The target was a zinc finger DksA/TraR C4-type domain-containing protein from unclassified Nocardioides.

Target sequence: MLLRRQEDPMRVHPGLSPAGLTQSGSGTIPPPDDGQLLERIAADLELAATAREAQLRALPPPTTPVAVAHRESVQRILQDIRAAQAELADGSYGSCRRCGARTDLARALSRPWAPLCGSCSAR

Starting minibinder: SRRRRRLARRLRRALRRALREFERVERQLPGEVLGADEIDTRRLAREVLRAIERSPEASEEVIAIIRFLLRQLRRAIRRILRRARRRAA

In silico complex, binder last:
Amino acid sequence: MLLRRQEDPMRVHPGLSPAGLTQSGSGTIPPPDDGQLLERIAADLELAATAREAQLRALPPPTTPVAVAHRESVQRILQDIRAAQAELADGSYGSCRRCGARTDLARALSRPWAPLCGSCSAR
Amino acid sequence: SRRRRRLARRLRRALRRALREFERVERQLPGEVLGADEIDTRRLAREVLRAIERSPEASEEVIAIIRFLLRQLRRAIRRILRRARRRAA
Repeated sequence: MLLRRQEDPMRVHPGLSPAGLTQSGSGTIPPPDDGQLLERIAADLELAATAREAQLRALPPPTTPVAVAHRESVQRILQDIRAAQAELADGSYGSCRRCGARTDLARALSRPWAPLCGSCSAR
Repeated sequence: SRRRRRLARRLRRALRRALREFERVERQLPGEVLGADEIDTRRLAREVLRAIERSPEASEEVIAIIRFLLRQLRRAIRRILRRARRRAA
């Protein structure tokens, strides 16, 4: 359920509330909670989107099929980044587009816009 | 020109080798977190390499694209390896 935000990574509030707040100050460094992971993912996506946008602005009009494919590939990557940013904003971030499996947010740092989970992307 | 075609073939092979090296590094360092830009670079290199294989060309435009991607892949590999060495130290 993409639009209903049934998978709400930014609002994984049950995981966010107990992860950092219930442990009280015992002197140990708490692990990153979902909110911190989502912020890191959002920052990474913003940098990547900015880089792809700059790349598109710098590309000259293509004159060969390979240059067309190059430009189209950059466009597709940017589209995937923007889709992931939208999913973060609406709380649905973290679901594989092929099988629906939820992504562990810590692993999502390595593949923040990947539309497929590890097993689906291995093919 | 024959010289340009030879250069394009050499650069295409270098790009394929760099992509394989990136993928090897990724497999050998599963605990390393790749940034979005590094993943973009791998994906872009794969897609452009497939396009070159479908339509082999030796234009200056294609050569420039290959040189750009090769540079980006090599930079990404170095960054990943440096991070891995610092974590192991």

All structures and binding effects here were computed rather than measured, and could be mistaken.

The Leu44Tyr variant was expected to bind less avidly than the starting design. In the binder's second helix, Leu44 lay against the target's Ser73, Val74 and Ile77. Tyrosine reached His70 but gave up Val74, so the flat ring may have fitted this patch less well than a branched side chain.

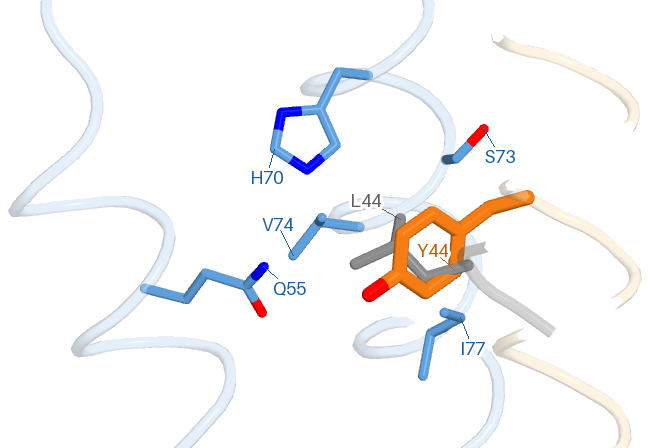
Leu44Tyr near target His70, Ser73, Val74 and Ile77, with the old side chain gray, the new one orange and target residues blue. In every panel, a dashed line is a polar contact in that particular model; the discussion ignores those that don't recur across predictions.

By the model's reckoning, Glu47Met made a far weaker binder than the baseline, still the starting design. Glu47, also in the second helix, had hydrogen-bonded to target Ser73 and formed a salt bridge with Arg76. Uncharged methionine only grazed them, although that loss need not explain so large a drop.

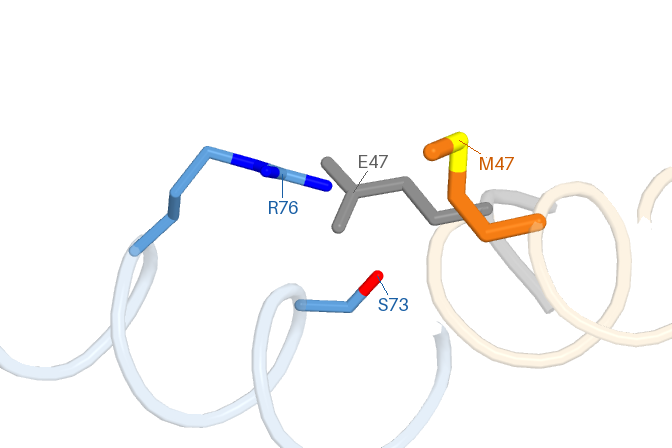
Glu47Met with target Ser73 and Arg76.

Gly31His was predicted to benefit binding, and it became the baseline. This loop glycine had no lasting contact, whereas histidine hydrogen-bonded to target Arg111. The binder also shifted, and the backbone of its Ala36 bonded to that of target Ser110. Having a side chain here may have helped through either contact or loop shape.

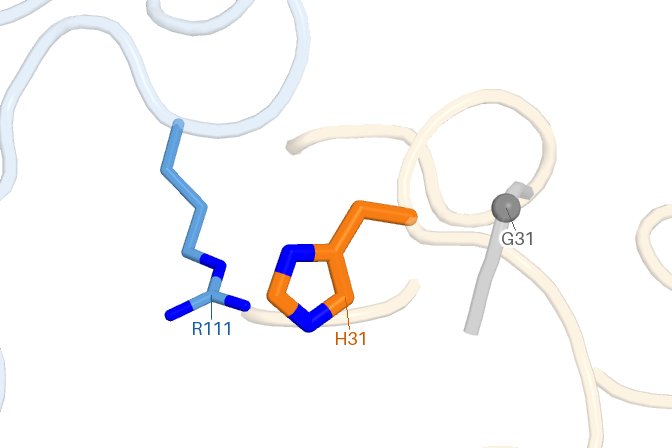
Gly31His with target Arg111, the old binder laid onto the new pose.

Relative to that baseline, Arg43Glu weakened the predicted association and was dropped. From the second helix, Arg43 had rested on target Ile77 and paired with Asp80. Glutamate lost both and found no replacement in this pose, which probably accounted for the cost.

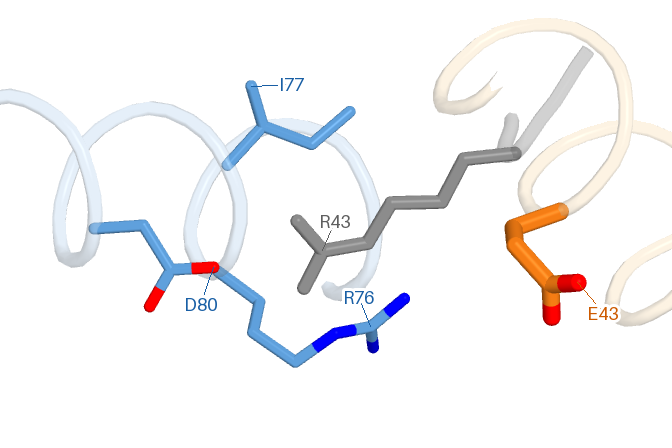
Arg43Glu with target Arg76, Ile77 and Asp80.

Glu47Leu seemed inconsequential for modelled binding and was not kept. Leucine still touched target Ser73 but lost the hydrogen bond and the Arg76 salt bridge. The binder moved, and its Asp37 paired with target Arg52, perhaps compensating. An acid at 47 therefore looked dispensable, and the contacts left methionine's much poorer result unexplained.

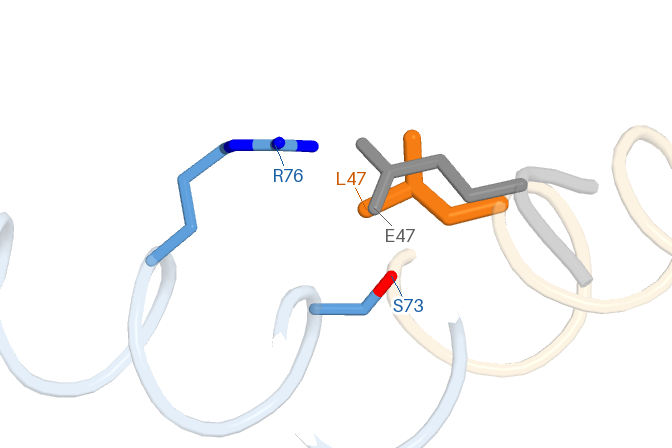
Glu47Leu with target Ser73 and Arg76.

The Ile65Trp variant was expected to bind far less avidly than the baseline. In the third helix, Ile65 sat against target Ala67 and His70, while tryptophan lay on Val66 and His70. The pose changed, and binder Leu44 came away from target Ser73 and Val74, suggesting that the bulky ring disrupted the neighbouring packing.

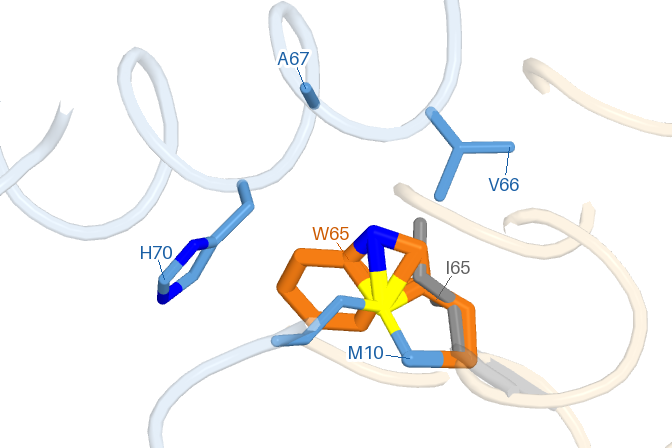
Ile65Trp with target Val66, Ala67 and His70, the old binder laid onto the new pose.

By the model's reckoning, Ala36Phe, Glu47Asp and Val62Leu together made about as good a binder as the baseline, which stayed. In the second helix, Phe36 traded alanine's contacts with target Ser110 and Trp113 for Asp44, Leu45, Ala48, Leu109 and Pro112. Asp47 preserved glutamate's interactions, while Leu62 in the third helix kept target Val66 but lost Thr64. In the shifted pose, broader packing brought no net gain.

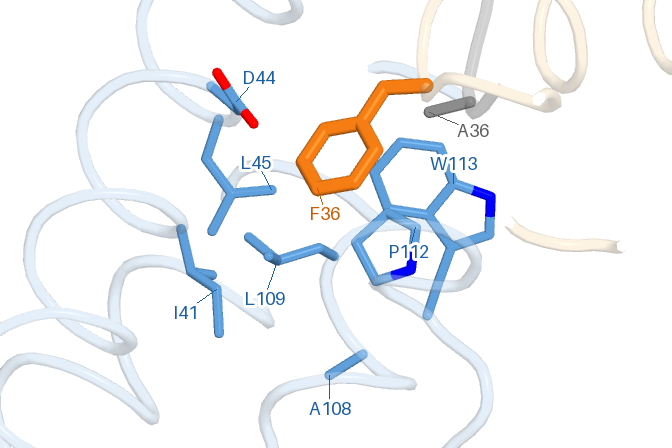
Ala36Phe with target Asp44, Leu45, Leu109, Pro112 and Trp113.

Applied together, Leu34Phe, Asp40Ala and Arg43Glu were predicted to be beneficial, and all were carried forward. Loop residue 34 barely reached the target before or after. Ala40, in the second helix, lost aspartate's hydrogen bond to target Trp113 and its contact with Ile77, but nestled against Arg52 and Trp113. Glu43 gave up the Asp80 salt bridge and merely brushed Ile77 and Trp113.

The binder resettled, its Ala36 backbone bonding to target Asp44 and its Asp37 pairing with Arg52. Since Arg43Glu had hurt alone, its effect apparently depended on context. Removing the nearby acid at 40 may have accommodated it, but no swap could be credited individually.

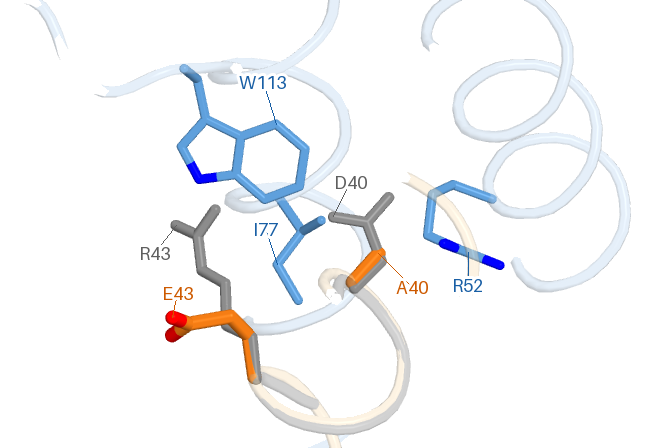
Asp40Ala and Arg43Glu with target Arg52, Ile77 and Trp113, the old binder laid onto the new pose.

Leu44Gln, Ala51Met and Glu61Thr left the predicted association essentially unaltered and were set aside. Gln44 kept only target Val74 from leucine's packing, but hydrogen-bonded to Arg52 and Gln55. Further along that helix, Met51 covered target Pro65, Val66 and Ala69, where alanine had hardly reached. In the third helix, Thr61 lost glutamate's hydrogen bonds to target Thr63 and Thr64. Gains and losses may have cancelled.

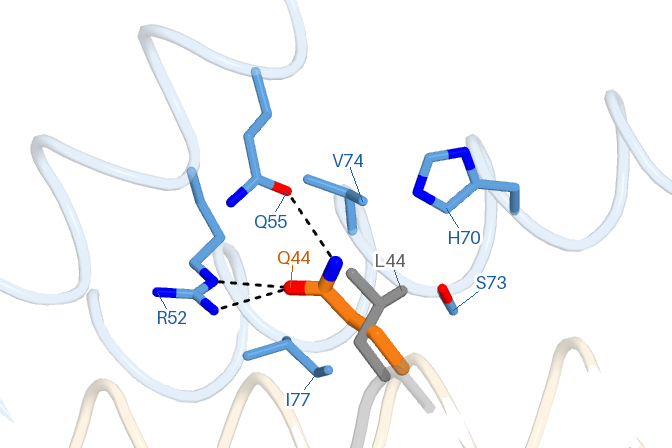
Leu44Gln with target Arg52, Gln55, His70 and Val74.

The combination of Glu32Asp, Ile52Asp and Arg83Ala also seemed inconsequential for modelled binding, so the baseline stood. Loop residue 32 went from skimming target Leu109 to bonding with Arg40 through its backbone. Asp52 in the second helix touched target Val66 as isoleucine had, and position 83 made no steady contact either way. The new bond may have been offset by binder Leu44 and Phe68 leaving target His70.

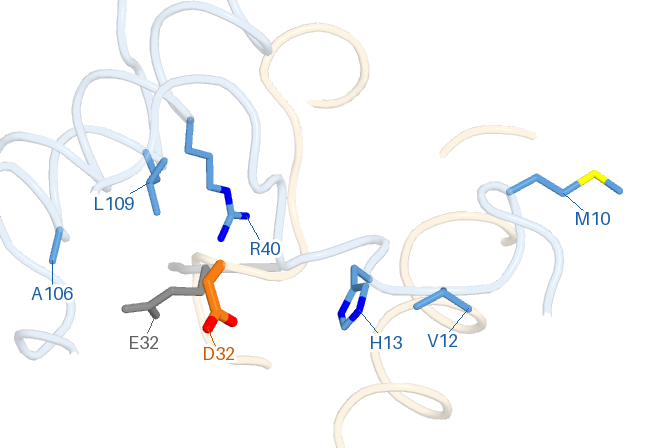
Glu32Asp with target Arg40, Ala106 and Leu109.

The variant with Ala36Pro, Glu47Asp and Leu69Tyr was expected to bind more avidly, and it became the baseline. Proline, which cannot donate a backbone hydrogen bond, lost alanine's bond to target Asp44 and its Pro112 contact, but packed against Asp44 and Leu47. Asp47 retained target Ser73 and Arg76. In the third helix, Leu69 had made no steady contact, whereas tyrosine leaned on target His70 and hydrogen-bonded to it and Gln55.

Elsewhere, the backbones of binder Glu32 and Phe34 bonded to target Arg40, and Glu43 bonded to Trp113. Tyrosine's reach and proline's rigidity were both plausible contributors, though neither was tested alone.

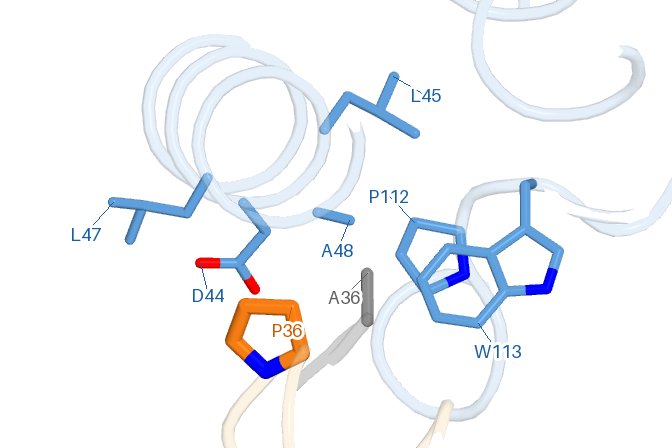
Ala36Pro with target Asp44, Leu47, Pro112 and Trp113.

By the model's reckoning, Ile39Phe, Glu43Leu and Glu57Lys gave a binder on a par with the baseline, and none was kept. In the second helix, Phe39 stayed on target Trp113 while exchanging Ser110 for Arg111 and Ala114. Leu43 packed on Ile77 and Trp113, without the Trp113 hydrogen bond or the salt bridge that Glu43 by then made with Arg111. Loop residue 57 lost its bond to target Thr64. Nonpolar packing perhaps made up for the missing polar contacts.

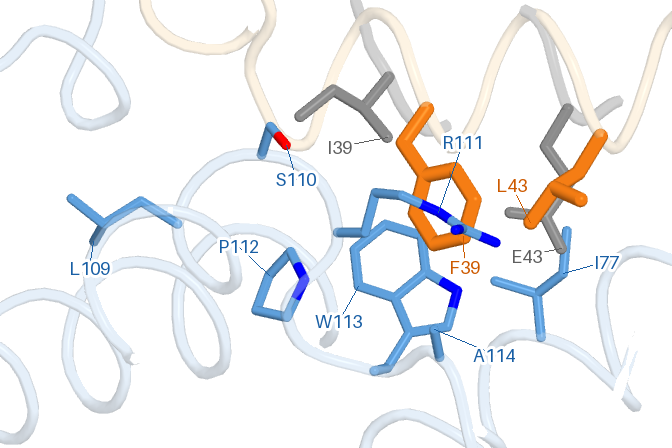
Ile39Phe and Glu43Leu with target Ile77, Ser110, Arg111, Trp113 and Ala114.

His31Asn, Leu44Pro and Val48Thr were jointly predicted to be highly detrimental. Asn31 touched target Ser110, as histidine now did. Pro44 kept Ile77 but lost Arg52, Ser73 and Val74, and Thr48, a helical turn further on, loosened valine's contact with His70. The loop's bonds to target Arg40 also vanished. Proline within a helix was the natural suspect, although its effect was not isolated.

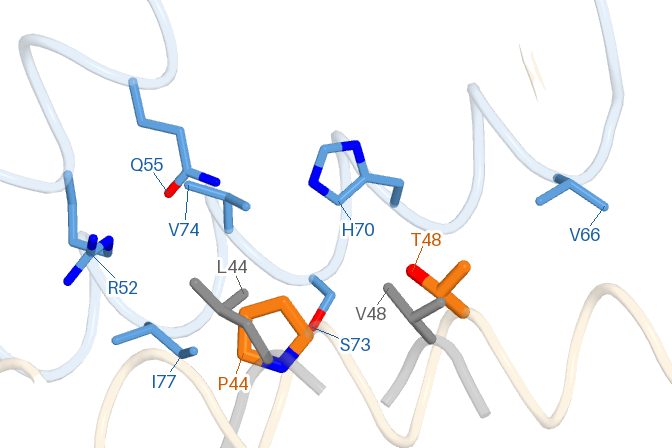
Leu44Pro and Val48Thr with target Arg52, His70, Ser73, Val74 and Ile77.

Relative to the baseline, Glu43Tyr, Arg54Glu and Tyr69Ala greatly weakened the predicted association. Tyr43 only rested on target Trp113, without glutamate's polar bonds or Ile77 contact. Position 54 lost a marginal contact with target Ala69, while the binder's Ala69 could reach neither Gln55 nor His70. The bonds to target Arg40 went too. Because leucine at 43 had been tolerated in combination, lost packing there and at 69 may have mattered more than lost charge.

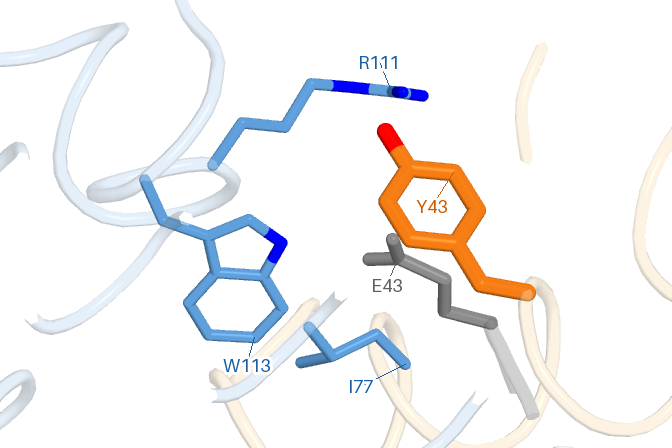
Glu43Tyr with target Ile77, Arg111 and Trp113.

Asp47Trp, Ala51Lys and Tyr69Phe together seemed unfavorable to modelled binding and were discarded. Trp47 scarcely met target Ser73 and Arg76, aspartate's bonding partners. Lys51 extended alanine's Val66 contact to target Pro65 and Ala69. Phe69 stayed on His70 but, lacking a hydroxyl, bonded to neither it nor Gln55. The extra packing at 51 apparently could not cover these losses.

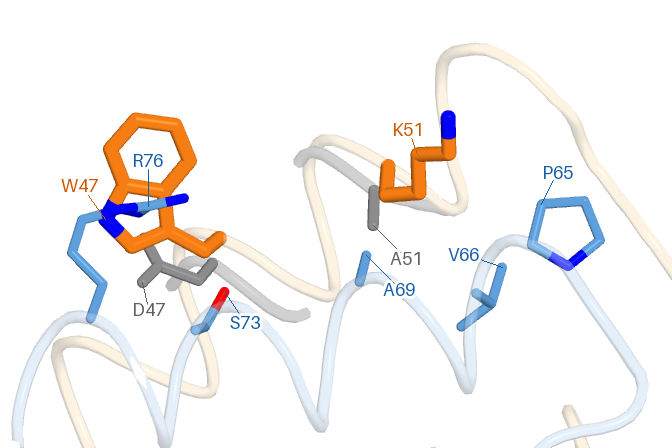
Ala51Lys and Asp47Trp with target Pro65, Val66, Ala69, Ser73 and Arg76.

The His31Lys variant was expected to bind much as the baseline did and was not adopted. Lysine lay against target Arg107 instead of Ser110, suggesting that this loop position did not specifically need histidine.

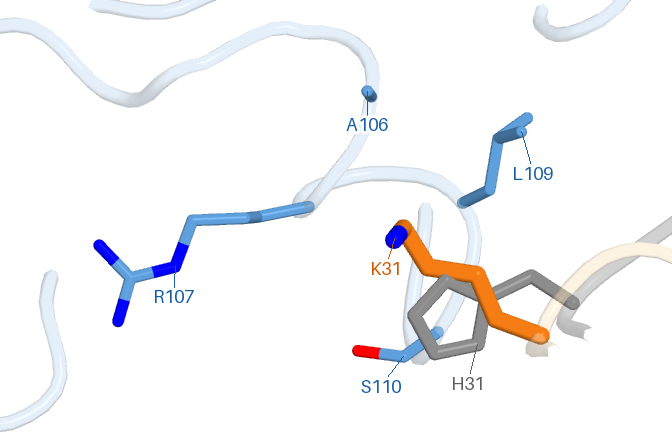
His31Lys with target Arg107 and Ser110.

The best design overall carried Gly31His, Leu34Phe, Ala36Pro, Asp40Ala, Arg43Glu, Glu47Asp and Leu69Tyr. It was predicted to bind far better than the start, with a confidently modelled interface.

Final sequence: SRRRRRLARRLRRALRRALREFERVERQLPHEVFGPDEIATRELARDVLRAIERSPEASEEVIAIIRFYLRQLRRAIRRILRRARRRAA

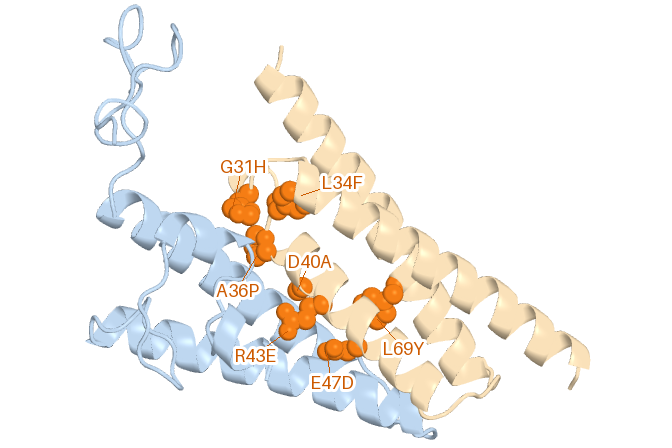
The final complex, with the target pale blue, the binder pale orange and side chains that differ from the start as orange spheres.

The predictions favored a binder with compact nonpolar residues along the target's Val66 to Ile77 stretch: Leu44 on Val74 and Ile77, Val48 on His70 and Ile65 on Ala67. They favored Tyr69 bonding to target Gln55 and His70, and a short acid at 47 facing Ser73 and Arg76, though leucine had also been tolerated there. Around target Trp113, the preferred arrangement was Ile39, a small Ala40 and Glu43, the last only alongside other swaps. Nearby, it included histidine or lysine at 31, Pro36 against target Asp44 and Leu47, and a loop backbone bonded to Arg40. Binder Glu57 and Glu61 bonded to target Thr64, but each could be replaced within a combination.

The clearest swaps to avoid, by these predictions, were tryptophan at 65, methionine at 47, tyrosine at 44 and Arg43Glu on its own. Proline at 44, tyrosine at 43, tryptophan at 47 and removal of Tyr69 were also suspect, but only as parts of combinations.